Nanobody design against a Paenibacillaceae carrier domain-containing protein

Target, a carrier domain-containing protein from Paenibacillaceae: MERNQEALKRRLVELAFEIAGEGELGEDQDYEVYLTSPLPELGVDSLTALELAVHLEREFGTRLEEQELTQIRTLEDIVRFVEAKGD

Starting nanobody, numbered sequentially along the chain: QVQLVESGGGLVQAGGSLRLSCAASGYTFSLPALGWFRQAPGKEREGVAAMAWSMELTLYADSVKGRFTISRDKGKNTVYLQMDSLKPEDTATYYCAARTTDKGGKRQYHWGQGTQVTVSS

A model of the two together, with the target as the first chain:
Amino acid sequence: MERNQEALKRRLVELAFEIAGEGELGEDQDYEVYLTSPLPELGVDSLTALELAVHLEREFGTRLEEQELTQIRTLEDIVRFVEAKGD
Amino acid sequence: QVQLVESGGGLVQAGGSLRLSCAASGYTFSLPALGWFRQAPGKEREGVAAMAWSMELTLYADSVKGRFTISRDKGKNTVYLQMDSLKPEDTATYYCAARTTDKGGKRQYHWGQGTQVTVSS
Repeated sequence: MERNQEALKRRLVELAFEIAGEGELGEDQDYEVYLTSPLPELGVDSLTALELAVHLEREFGTRLEEQELTQIRTLEDIVRFVEAKGD
Repeated sequence: QVQLVESGGGLVQAGGSLRLSCAASGYTFSLPALGWFRQAPGKEREGVAAMAWSMELTLYADSVKGRFTISRDKGKNTVYLQMDSLKPEDTATYYCAARTTDKGGKRQYHWGQGTQVTVSS
């Protein structure tokens, strides 16, 4: 089964906006800009970060550890952890 | 609809301990996460500790790691913050916060009234 990294990136950006509620996604957009934005700029705080982690486990089966959560600065960091754990 | 009630604050000597409680009521069955924030006079409110309900996953501010422990009591919908080795800089109003989803699917914060913690030297 072929991995679809672009679908993962797109879904993470969508989840961040759904959970944090900051700003709007661009209409035609290059999600790469949002993937590299610092999480606080996207409206993600400690509660929303935990909520995001719950959704990641449910949707992708990826379980983030506490140590990994403290290292995450951007959504791109999350993509790397999800890919590293593989399912 | 969600109500959060903090208790357990007070005055304590440096090096002492307090345990804060946050009792959640109302529509609390599926809360994704619950946490503690604090605000000292003249400062912005900051996250202290948070816990994801379904994953037993916790986050702590660097300034409290090793001294504070967040925990919960499943049977009572209650979250605790055990605060040990308290310092004067821990003096603040402590708030319990949760996020819920309303009827329209929008997520929103709910805050407790706050409980004062004062640590004297």

All structures and binding outcomes here were predicted by computation, and none came from measurement.

Trial 1. Replacing R with L at position 99, in CDR3, gave a design inferior to the reference, the starting nanobody, by the score. R99 had formed a salt bridge with target E51, donated a hydrogen bond to the backbone of target I19 and lain against target L47 and T48. With leucine, no reliable binding pose was predicted. Leucine can make neither polar interaction, so the long, charged side chain probably helped anchor the binder.

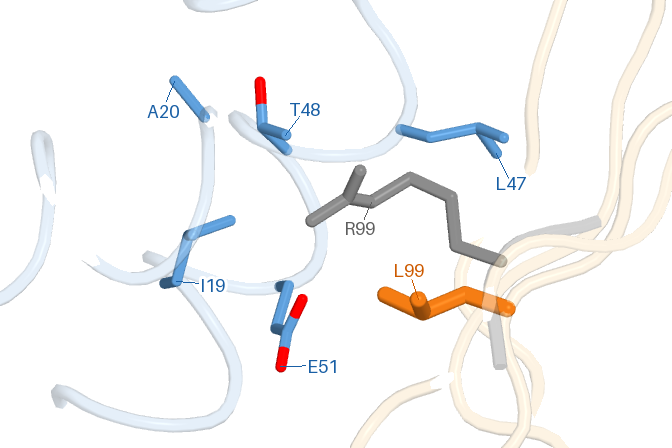
R to L at position 99 near target I19, L47, T48 and E51, with the old side chain in gray, the new one in orange and target residues in blue. Each close-up shows one of several predicted models, with close polar atoms joined by dashes; the text follows the consensus of the predictions, so the two can differ.

Trial 2. S to R at position 54, in CDR2, left the score about the same. The serine had only grazed target V54, and the arginine only grazed target R58 and R63. Neither made a substantial contact, which may explain why even an added positive charge near two arginines mattered little. The serine stayed.

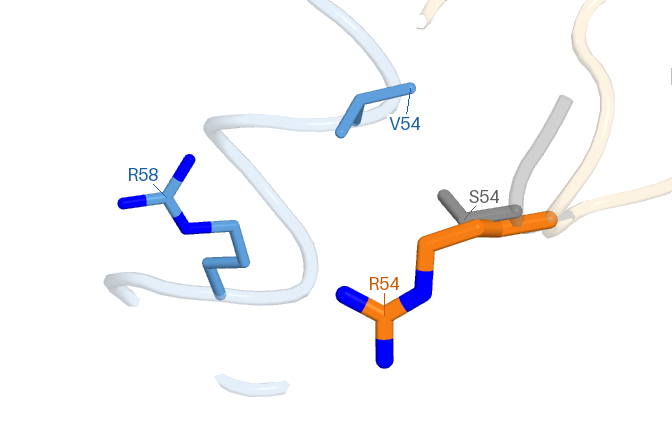
S to R at position 54, with target V54 and R58.

Trial 3. L to M at position 34, in CDR1, was superior by the score and became the reference. Both side chains had only marginal contact with target L47. Elsewhere, binder Y109 began to pack against target D45, while binder A33 lost its contact with target L50. The flexible methionine may have let nearby residues settle differently, but its own contacts did not explain the gain.

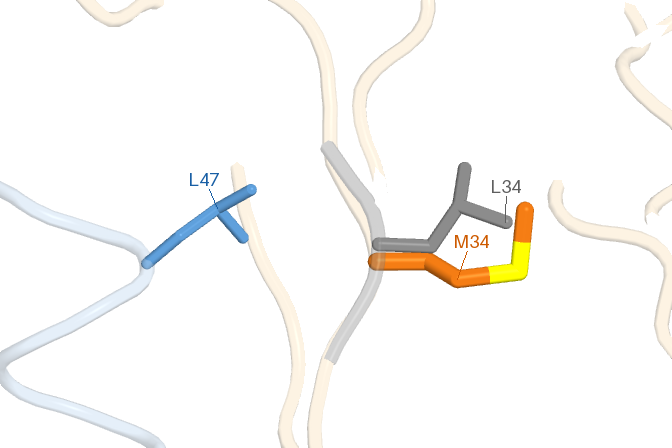
L to M at position 34, with target L47.

Trial 4. With R to Y at position 107, in CDR3, the design was inferior to the reference. R107 had made salt bridges with target E18 and E51, rested on target I19 and hydrogen-bonded to target H55. Tyrosine kept a hydrogen bond to H55 and packed against E51, but both salt bridges and the I19 contact were gone, as was the packing of binder Y109 on target D45. A neutral ring was apparently a poor substitute for a positive charge between two glutamates.

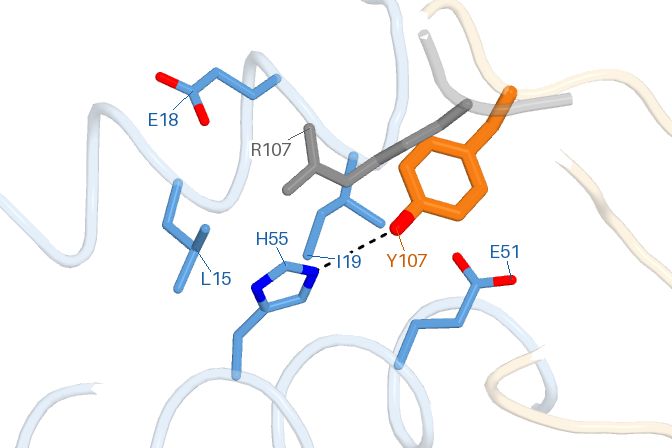
R to Y at position 107, with target L15, E18, I19, E51 and H55.

Trial 5. The replacement of T with S at position 58, in CDR2, scored level with the reference and was not kept. Threonine had hydrogen-bonded to target E66. Serine, which also carries a hydroxyl, preserved that bond and added one through the backbone. The threonine methyl group therefore seemed dispensable, and the extra bond brought no evident benefit.

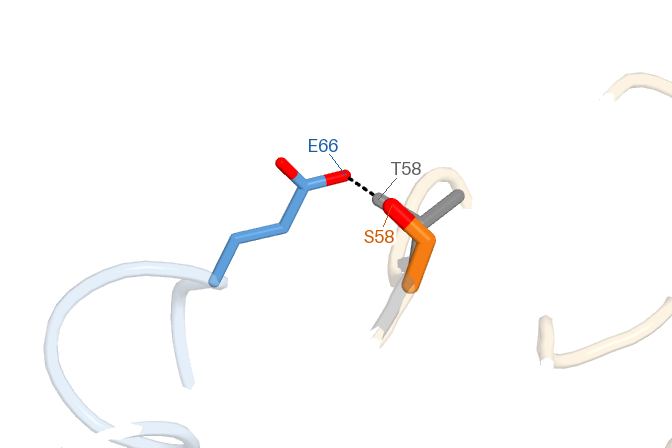
T to S at position 58, with target E66.

Trial 6. M to R at position 55, in CDR2, produced a superior design by the score, and it was carried forward. Methionine had lain against target V54 and R63. Arginine still packed on R63, and it added salt bridges with target E57 and E65 and a hydrogen bond to the backbone of target L64. These polar interactions probably outweighed both the like charge of R63 nearby and the loss of packing between binder A52 and target L50.

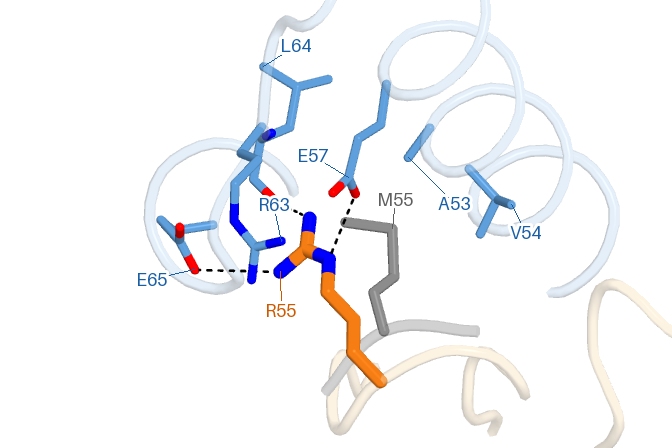
M to R at position 55, with target A53, V54, E57, R63, L64 and E65.

Trial 7. A to W at position 33, in CDR1, was far inferior to the reference. The alanine had touched target L47, whereas tryptophan packed against target L50 and E51 and hydrogen-bonded to E51. Around it, binder R99 lost its packing on target L47 and T48, and binder A50 came away from target S46. Binder R107 gained packing on target H55 but also lay near the like charge of target R11. The bulky ring likely made its own contacts by disturbing more valuable ones.

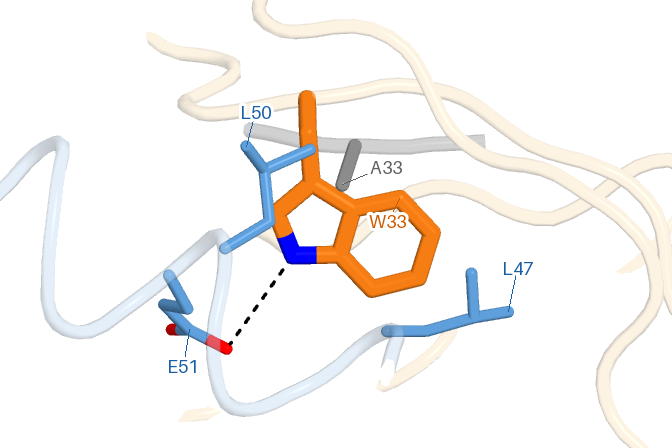
A to W at position 33, with target L47, L50 and E51.

Trial 8. Changing L to I at position 31, in CDR1, made no real difference to the score. Neither residue had a persistent contact with the target, so exchanging two similar hydrophobic side chains presumably left the interface as it was. The reference kept its leucine.

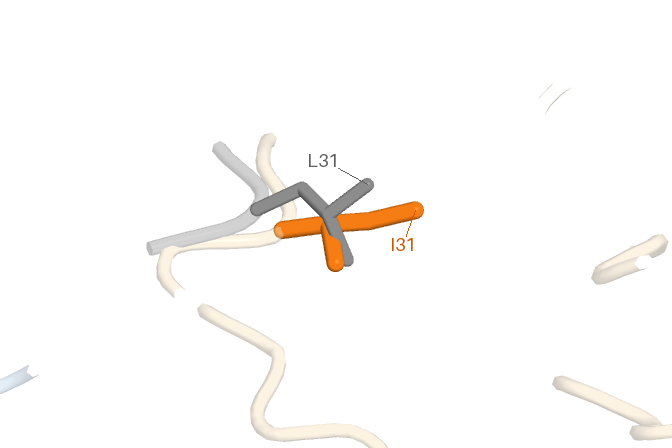
L to I at position 31, with no target residue near enough to be drawn.

Trial 9. L to I at position 59, in CDR2, gave a design comparable to the reference, and it was not adopted. Isoleucine covered the same target residues as leucine: S46, L50 and L69. This largely hydrophobic patch appeared to accept either branching pattern. Binder R107 lost its hydrogen bond to target H55 at no clear cost.

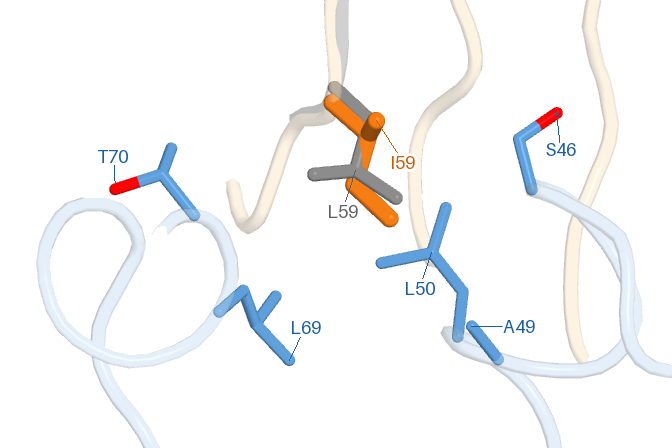
L to I at position 59, with target S46, A49, L50, L69 and T70.

Trial 10. By the score, R to A at position 107 was inferior. Arginine had packed on target E18 and I19, formed salt bridges with target E18 and E51 and hydrogen-bonded to target H55. Alanine held no lasting contact at all. Since both a large and a small neutral residue fell short here, the likely requirement was a positive charge able to reach the two glutamates.

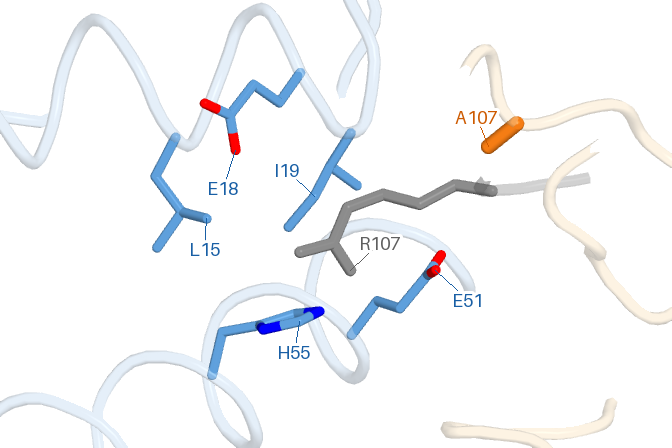
R to A at position 107, with target L15, E18, I19, E51 and H55.

Trial 11. The design with G to Y at position 35, in CDR1, proved inferior to the reference. Glycine had scarcely reached target L47. Tyrosine packed on target L47, T48 and E51 and hydrogen-bonded to E51, but the binder shifted on the target. Binder A50 and L59 both lost target S46, and binder R99 lost target L47. New contacts from binder P32 to target V54 and from binder L59 to target L47 did not compensate. As at position 33, there seemed to be too little room for an aromatic ring.

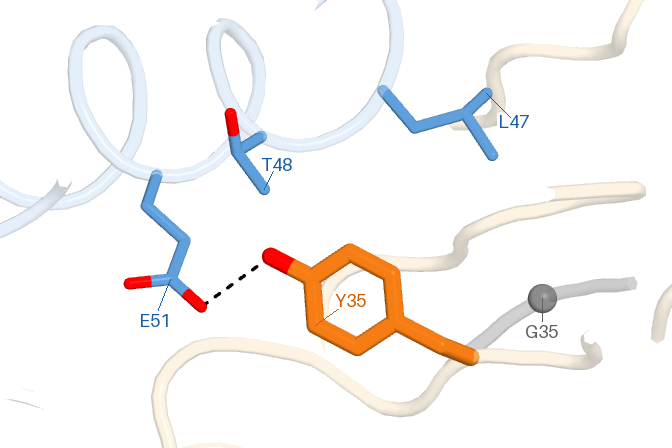
G to Y at position 35, with target L47, T48 and E51.

Trial 12. P to L at position 32, in CDR1, was superior by the score, and this design took over as the reference. Leucine packed against target E51 just as proline had, while binder R99 lost packing on that glutamate but kept its salt bridge. The contacts offered no clear reason for the gain. Removing the proline ring may have given the loop backbone useful freedom.

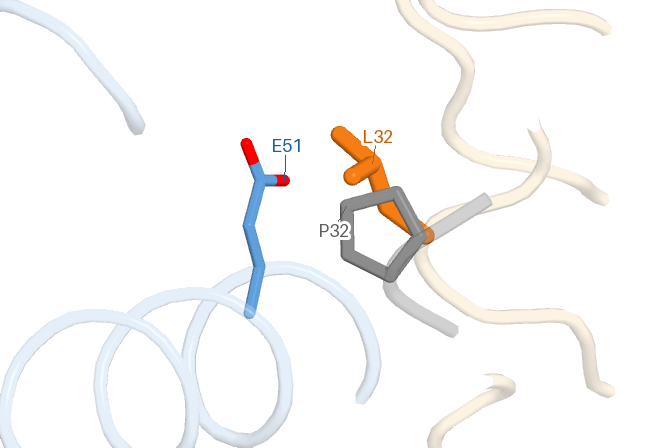
P to L at position 32, with target E51.

Trial 13. Replacing R with T at position 99 yielded an inferior design. Threonine packed on target L47 and E51 and hydrogen-bonded to E51, and binder A33 gained a contact with target L47. However, the arginine's salt bridge with E51, its bond to the target I19 backbone and its packing on target T48 were all missing. Together with the leucine result, this suggested that the position needed both reach and positive charge.

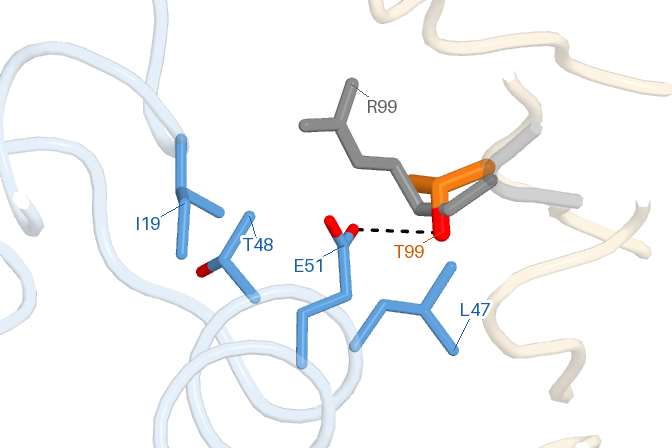
R to T at position 99, with target I19, L47, T48 and E51.

Trial 14. A to G at position 52, in CDR2, came out inferior by the score. Alanine had lightly touched target L50 and V54, and glycine brushed only L50. Binder L57 lost its packing on target E65, although binder A33 gained target L47 and binder T58 gained a backbone hydrogen bond to target E66. These small changes did not clearly explain the result, but the methyl group may have filled a small hydrophobic gap or steadied the loop.

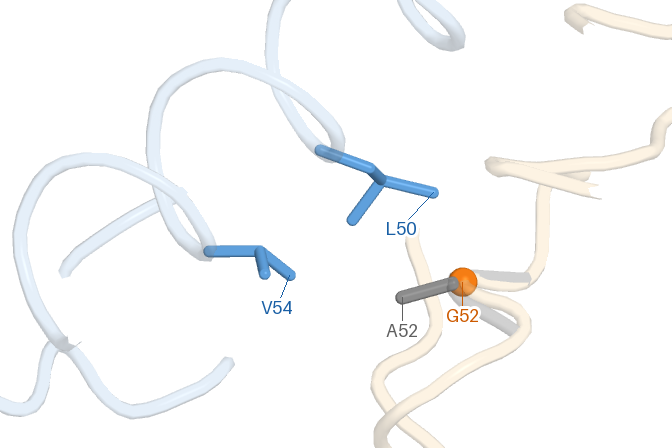
A to G at position 52, with target L50 and V54.

Trial 15. With A to D at position 52, the design was far inferior to the reference. In place of alanine's light contacts with target L50 and V54, aspartate put a negative charge close to target E51. Binder L32 lost its packing on E51, and binder R55 lost both its salt bridge with target E65 and its bond to the target L64 backbone. Charge repulsion probably unsettled the neighbouring interface. Taken with the glycine result, this pointed to a preference for a small nonpolar side chain.

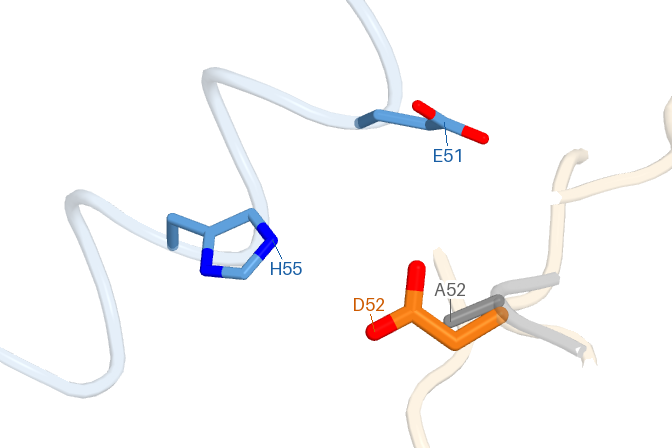
A to D at position 52, with target E51 and H55 and the old binder superimposed on the new pose.

Trial 16. A to V at position 50, in CDR2, roughly matched the reference and was not retained. Alanine had packed on target S46, and valine extended this to target L47 and L50. Binder A33, R99 and Y109 also gained contacts with target L47, E51 and T48, respectively. The site evidently had room for a slightly larger side chain, but the extra contacts did not improve predicted binding.

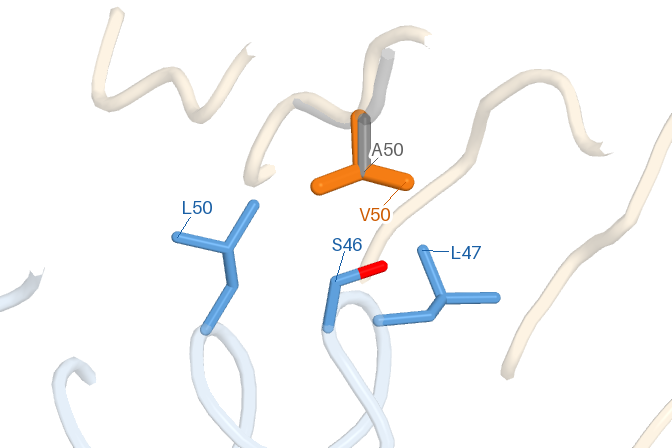
A to V at position 50, with target S46, L47 and L50.

The best design was that of trial 12, which combined L to M at position 34, M to R at position 55 and P to L at position 32. It was far superior to the starting nanobody by the score, and its interface was predicted with confidence.

Final sequence: QVQLVESGGGLVQAGGSLRLSCAASGYTFSLLAMGWFRQAPGKEREGVAAMAWSRELTLYADSVKGRFTISRDKGKNTVYLQMDSLKPEDTATYYCAARTTDKGGKRQYHWGQGTQVTVSS

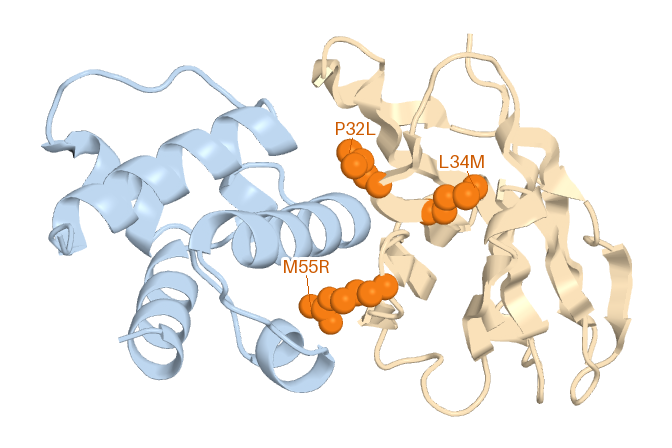
The whole final complex, with the target in pale blue, the binder in pale orange and the side chains that differ from the start as orange spheres.

For this target, the predictions favored arginines that reached its glutamates: binder R99 to E51, binder R107 to E18 and E51, and binder R55 to E57 and E65. R99 and R55 also bonded to the target backbone. Hydrophobic binder residues covered the patch between these acidic groups, with F37 and Y109 on target L47, and L57 and L59 on target L50 and L69. Isoleucine served equally well at position 59. Binder Y109 hydrogen-bonded to target D45, and either threonine or serine at position 58 did so to target E66. Leucine at binder position 32 and methionine at 34 were preferred, for reasons the contacts left open.

The predictions also favored keeping binder positions 33, 35 and 52 small, with alanine rather than glycine at 52. They weighed against aromatic rings at 33 or 35, neutral residues at 99 or 107, and a negative charge at 52 near target E51. Added contacts alone did not reliably improve predicted binding, particularly when they came at the expense of existing ones.